# A nanobody against a Gp49-like protein

An arginine projecting from a helix was the landmark of this site on a Gp49-like PF05973 family protein from Eubacteriales. The starting nanobody met it with backbone hydrogen bonds from both CDR1 and CDR3. All structures and binding effects here were computed, and none has been tested experimentally.

Target: MYNIYFYKDKDGKEPVAEYIIGLSDKKDKDSRIKLNKIRDYIKVLSEYGTKAGEPYLKHLDGDIWELRPLRDRILFVGWKNGSFVLLHQFMKKTQKTPKREIEKAKRELSDLIERGMNYE

Starting nanobody: QVQLVESGGGLVQAGGSLRLSCAASGRTSSIARTAWFRQAPGKEREFVAAVRRDGSTQYADSVKGRFTISRDNAKNTVFLQMNSLKPEDTAVYYCAASLLDLDNPNLSTFAYWGQGTQVTVSS

A model of the two together, with the target as the first chain:
């Protein structure tokens, strides 16, 4: 099994964790469905890694992957000691992942590497 | 934010029983999994038991058949019923919570921690 970590930026913010918490605060059916799917897909990633393949996840560019629960997209990377780091979430608006989201994920990965983050 | 407060620790004779409580407050609807860990003097913190949102449970081999984890959703409280206690169960017991519904019992998968409650089992 793979460990799953939330990326934390230099200001202490965790984009994916904050999105999950935000969904959990809402009482409507759509938010509940989204949250359940996100948790299910993260569990698939934890169990199978990137070998889970479509429809769960897809390789994008270089080290950047995306998890695909319904219309949510969660960009992630492989990390040391059999782990993945979930970088940030966005909502799908087009079939192709926007370049700005991939570039944001690359900046998040660079930050993770530069600060030498240790998820232990 | 989620805050966790343990209670119910204390001194008990070997063979006795104790019930720990973990009260959650704050954004408690965000919790997908709650677990107990323990740390004995000079040892690393180790997994004891977990309960998921679906009610499924997981136990360390060393406590199977003696300990029972349960949850009261109405009170946002998770319990650890500890029976047939042994001196090796002596430790600080920590409650922990995760936003994710994972099977991995590794302590690194838990984002929120209580301050711990001491359990001492005398021989």
């Amino acid at each position: 099994m793979y460990n799953i970590y939330f990326y934390k930026d230099k200001d202490g913010k965790e984009p994916v964790a904050e999105y999950i918490i935000g969904l959990s605060d809402k009482k409507d059916k759509d938010s509940r469905i989204k949250l359940n799917k996100i948790r299910d897909y993260i569990k698939v990633l934890s169990e199978y890694g990137t070998k889970a393949g479509e429809p769960y996840l897809k390789h994008l560019d270089g080290d950047i992957w995306e998890l695909r629960p319904l219309r949510d997209r969660i960009l992630f990377v492989g990390w040391k000691n059999g782990s993945f780091v979930l970088l940030h979430q966005f909502m799908k608006k087009t079939q192709k992942t926007p370049k700005r989201e991939i570039e944001k994920a690359k900046r998040e990965l660079s930050d993770l590497i530069e600060r030498g983050m240790n998820y232990e | 934010q989620v805050q966790l407060v343990e209670s119910g620790g204390g001194l008990v004779q070997a063979g006795g029983s104790l019930r720990l409580s973990c009260a959650a407050s704050g954004r408690t609807s965000s919790i997908a999994r709650t677990a107990w860990f323990r740390q004995a003097p000079g040892k690393e913190r180790e997994f004891v038991a977990a309960v998921r949102r679906d009610g499924s449970t997981q136990y360390a081999d060393s406590v199977k058949g003696r300990f029972t984890i349960s949850r009261d959703n109405a009170k946002n409280t998770v319990f650890l019923q500890m029976n047939s206690l042994k001196p090796e169960d002596t430790a600080v017991y920590y409650c922990a919570a995760s936003l994710l519904d994972l099977d991995n019992p590794n302590l690194s998968t838990f984002a929120y921690w209580g301050q711990g409650t001491q359990v001492t089992v005398s021989s």

Numbering is sequential along each chain and follows no antibody scheme. Around that arginine, target R39, the binder's L99, L100 and L102 covered hydrophobic residues from a strand and two helices.

## The loops facing the target helices

The first mutant, D101S, replaced a CDR3 aspartate that only grazed target K43. It was predicted to boost binding and became the running best. The serine merely brushed target R39 and K43, so the contacts did not explain the gain, although a neutral side chain may have been cheaper to shield from water.

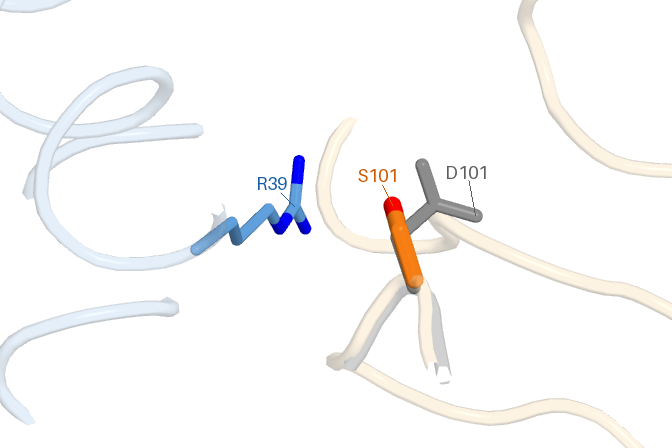
D101S beside target R39, with the old side chain gray, the new one orange and the target blue. Here and below, any dashes link polar atoms that lie close in one sampled model; the discussion ignores those that don't recur across predictions.

L107P/A111F changed two CDR3 residues that had no consistent contact with the target. The pair was predicted to boost binding, and both were carried forward. P107 still had no regular partner, but F111 packed against target F6, A17, I20 and I21. Elsewhere, binder R27 lost its salt bridge to target D25, which now bonded to the backbone of binder Q1. Burying the ring was a plausible source of the gain, though this mutant could not separate that from stiffening by proline.

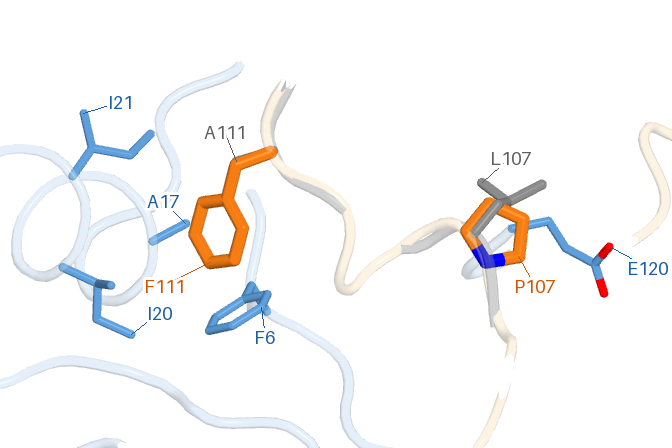
L107P/A111F with target F6, A17, I20, I21 and E120.

In CDR1, A32L enlarged an alanine that by now just skimmed target R39. A boost in binding was predicted, and the change joined the running best. The leucine rested against that arginine, probably covering the aliphatic stem that alanine could hardly reach.

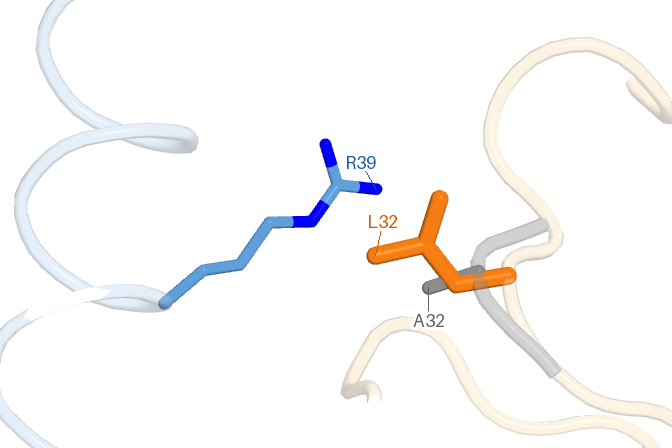
A32L next to target R39.

L99Y/N104V altered two interface residues. L99 lay against target I20, I21 and S24, its backbone bonded to R39, while N104 touched target M1 and hydrogen-bonded to N3 and the Y2 backbone. The mutant was predicted to diminish binding severely. No reliable pose emerged; crowding by tyrosine, valine's lack of a polar group, or both could have been responsible.

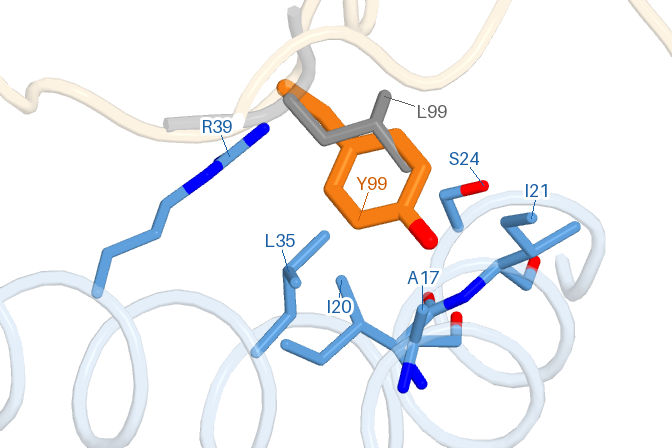
L99Y with target A17, I20, I21, S24, L35 and R39.

## The hydrophobic patch and its rim

F111H put a smaller, polar ring in place of the one covering target F6, A17, I20 and I21. Predicted binding diminished sharply. Histidine held only F6, and binder R27 returned to its original salt bridge with target D25. The imidazole was probably too polar for this greasy surface.

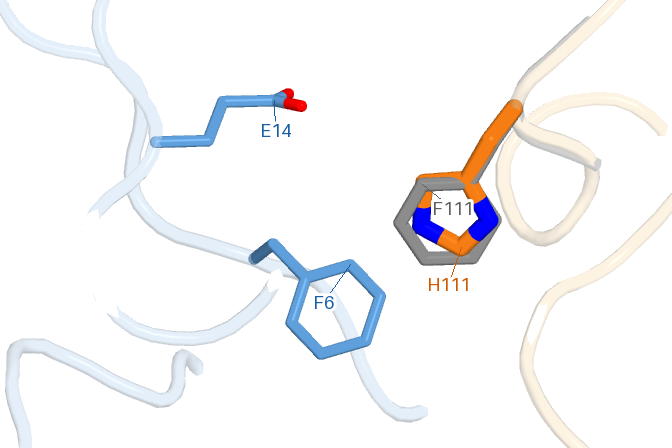
F111H with target F6 and E14.

F111L offered the same four target residues an aliphatic side chain. It was predicted to diminish binding, though less than histidine. Leucine kept target F6, A17 and I21 but missed I20, suggesting that reach mattered as well as hydrophobicity.

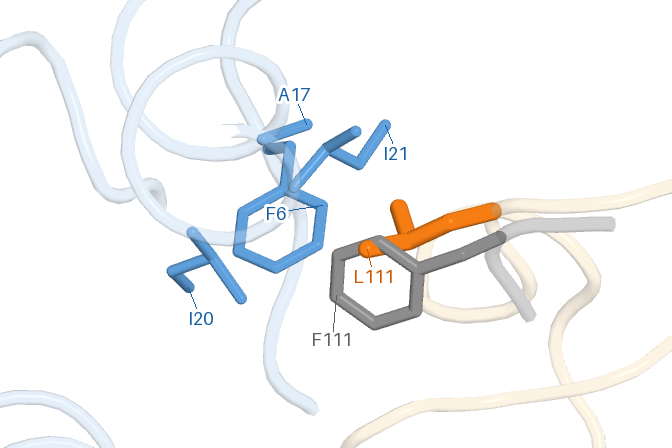
F111L with target F6, A17, I20 and I21.

S30N changed a CDR1 serine that bonded to target R39 through its backbone. Predicted binding was essentially unchanged, and the running best kept serine. Asparagine preserved that bond, touched target S24 and hydrogen-bonded to its backbone, perhaps only replacing equivalent bonds to water.

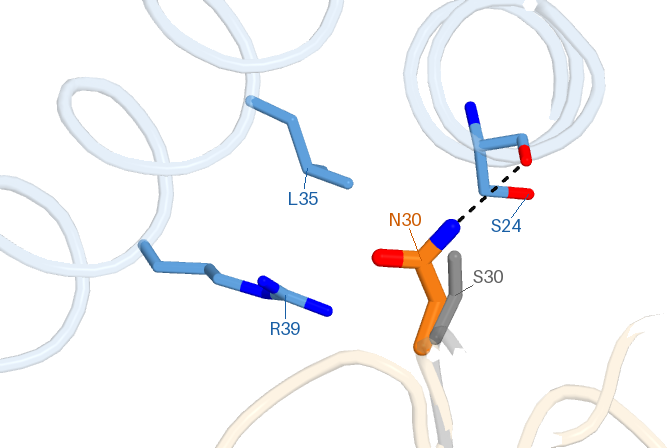
S30N with target S24, L35 and R39.

## The target's N-terminal strand

Binder S108 leaned on target Y5 and hydrogen-bonded to the I4 backbone. Removing its hydroxyl with S108V was predicted to diminish binding greatly. The nanobody adopted a different pose, with the valine against target S24 and L35. The small, polar serine had probably helped align CDR3 along the strand.

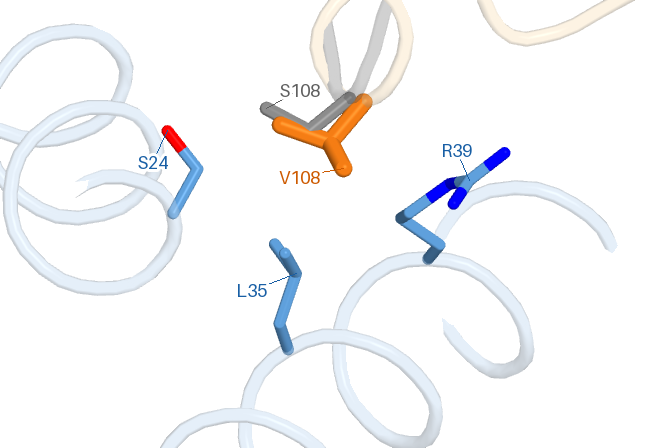
S108V with target S24, L35 and R39.

N104Y placed a large ring where asparagine had engaged target M1, Y2 and N3. The change was predicted to diminish binding. Here too the pose shifted, and the tyrosine lay on target I21 and D25, hydrogen-bonding to the latter. These contacts apparently did not repay the loss of those at the N-terminus.

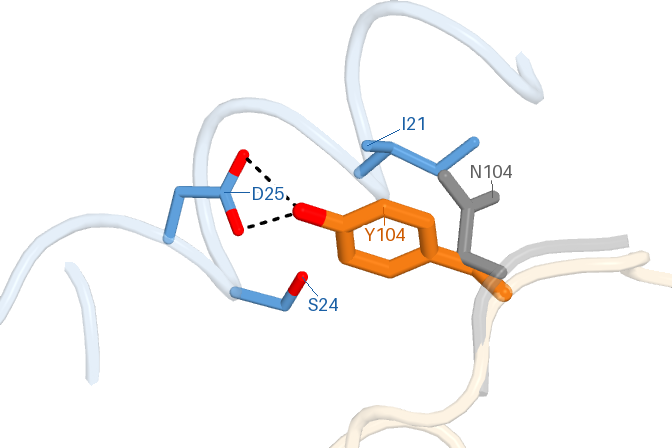
N104Y with target I21, S24 and D25.

N106P replaced a binder asparagine resting on target Y5. Binding was predicted to diminish drastically, and the nanobody could not be placed with confidence. Proline restricts the backbone and removes its amide hydrogen, so it may have disrupted the loop's shape beside the strand.

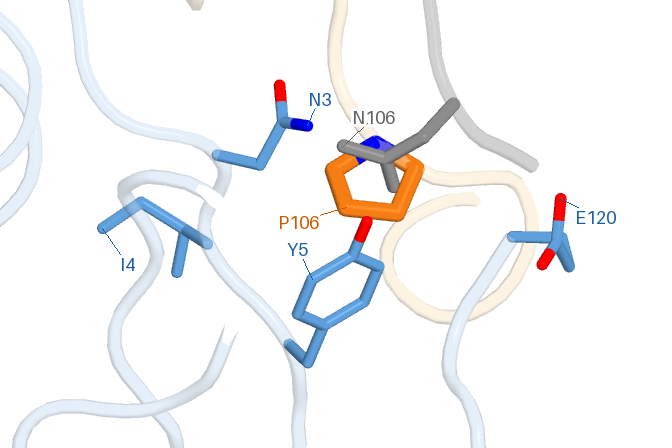
N106P with target N3, I4, Y5 and E120.

## Across the strand and helices

N106P/F111A combined that change beside target Y5 with removal of the ring covering target F6, A17, I20 and I21. This mutant was also predicted to diminish binding severely, with no dependable pose. Since the proline alone had done as much, the alanine's share could not be judged.

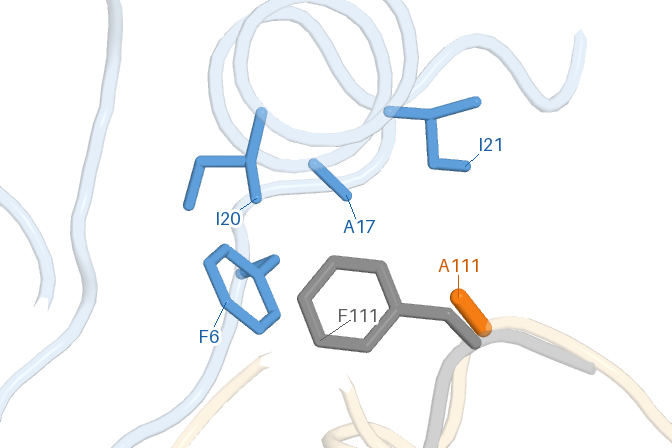
F111A with target F6, A17, I20 and I21.

S30Q lengthened the CDR1 residue whose backbone held target R39. It left predicted binding about where it was, and serine stayed. Glutamine reached target S24, R32 and L35 and added a hydrogen bond to R39, while binder L100 lost touch with target F6. As with asparagine, extra contacts brought no net benefit, possibly because ordering and desolvating an amide offset them.

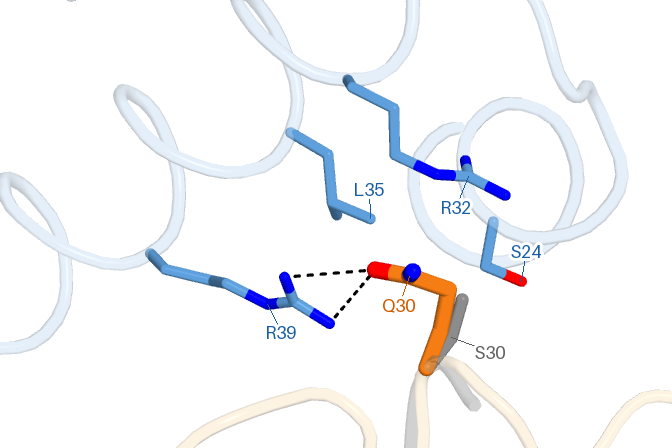
S30Q with target S24, R32, L35 and R39.

F111Q exchanged the ring on target F6, A17, I20 and I21 for a flexible amide. Greatly diminished binding was predicted. Like histidine, glutamine retained only F6, and the binder's earlier CDR1 contacts returned. Both results suggested that the helical side of this patch needed a nonpolar partner.

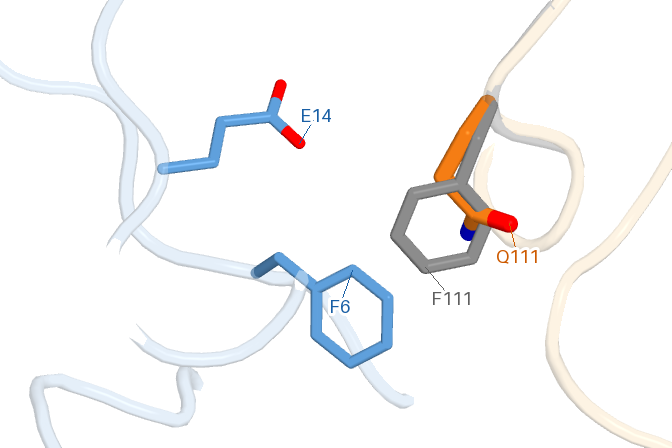
F111Q with target F6 and E14.

T109W/F111V enlarged a threonine touching target I4 while shrinking the phenylalanine on the hydrophobic patch. Together they were predicted to diminish binding steeply. Tryptophan covered target I4 and F6, valine reached only I21, and contacts shifted along CDR3. Bulk at binder position 109 apparently could not stand in for the ring at 111, although either change might have done the damage.

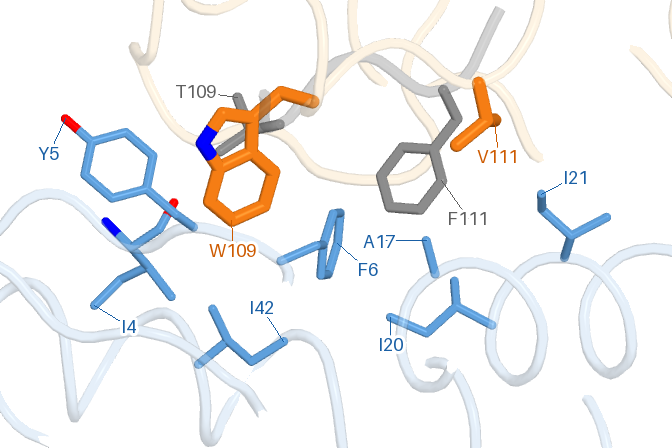
T109W/F111V with target I4, Y5, F6, A17, I20, I21 and I42.

L102F/S108Y introduced two aromatics, one for the leucine nestled among target I4, I42 and K43, the other for the serine at target I4 and Y5. Predicted binding diminished drastically, and no convincing pose was found. Either ring could have crowded the interface; the earlier S108V result made the serine's loss a suspect without clearing L102F.

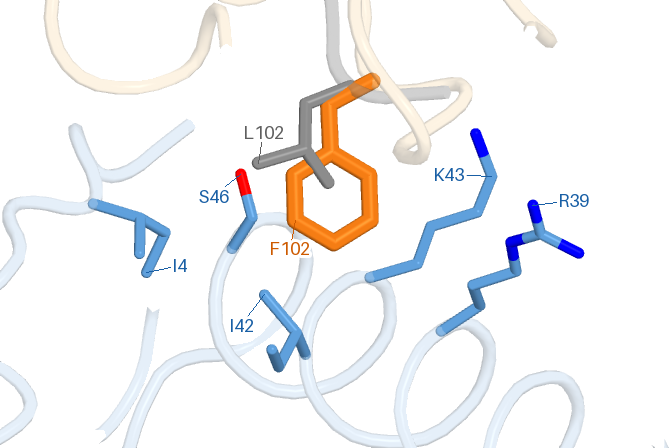
L102F with target I4, R39, I42, K43 and S46.

S101G/S108N replaced two serines, the first now bonded through its backbone to target K43 and the second to the backbone of target I4. The pair was predicted to diminish binding greatly. Glycine made no lasting contact, and asparagine left the strand for target L35. Even a polar replacement may have been too large at position 108, though glycine could also have loosened the loop.

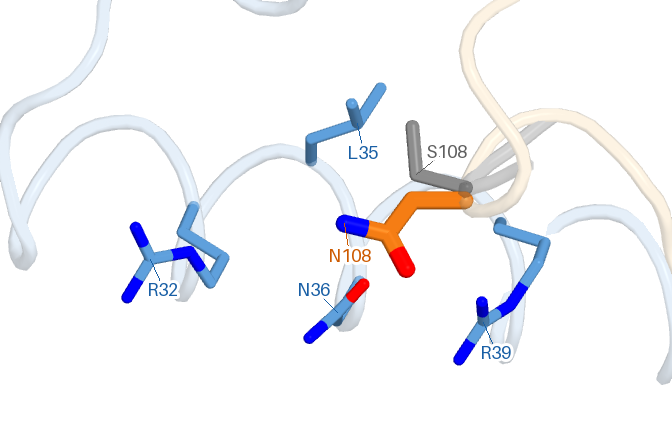
S108N with target R32, L35, N36 and R39.

## The helix end and adjoining loop

In R27L/Y112N, the binder's arginine had bonded to the backbone of target S24 and K26 and lain against K27 despite their like charges. Its tyrosine had only grazed target I21, S24 and D25. The mutant was predicted to diminish binding severely. It gave no trustworthy pose, perhaps because the arginine's bonds were lost or because the tyrosine had supported CDR3.

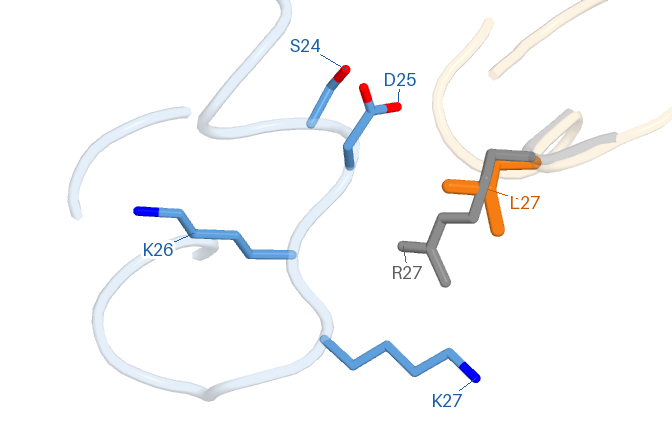
R27L with target S24, D25, K26 and K27.

## The whole interface

The overall best design carried A32L/D101S/L107P/A111F. It had a confidently modeled interface and was predicted to bind far better than the starting nanobody.

Final nanobody: QVQLVESGGGLVQAGGSLRLSCAASGRTSSILRTAWFRQAPGKEREFVAAVRRDGSTQYADSVKGRFTISRDNAKNTVFLQMNSLKPEDTAVYYCAASLLSLDNPNPSTFFYWGQGTQVTVSS

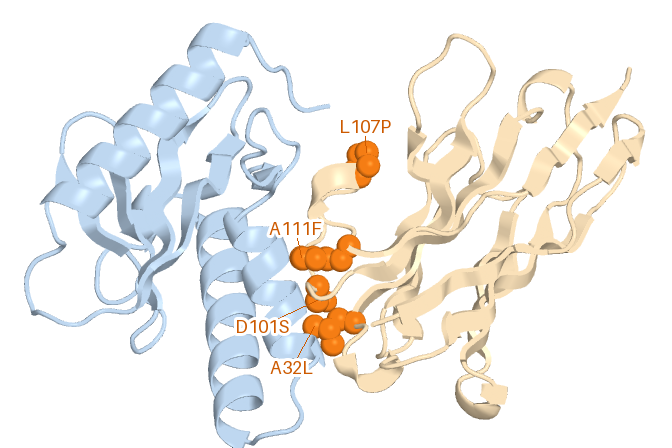
The final complex, with the target pale blue, the binder pale orange and the side chains that differ from the start as orange spheres.

The predictions favored a large nonpolar side chain at binder position 111, spanning target F6, A17, I20 and I21. Phenylalanine served best, leucine less well, and histidine and glutamine poorly. Binder leucines 99, 100 and 102 completed the hydrophobic surface, though none was changed alone. Near target R39 and K43, leucine was preferred to alanine at binder position 32 and serine to aspartate at 101, while longer amides at 30 added nothing.

Along the target's N-terminal strand, the predictions favored keeping the binder's compact polar residues N104, N106 and S108. They argued against tyrosine at 104, proline at 106 and valine at 108, each of which moved or unsettled the modeled pose on its own.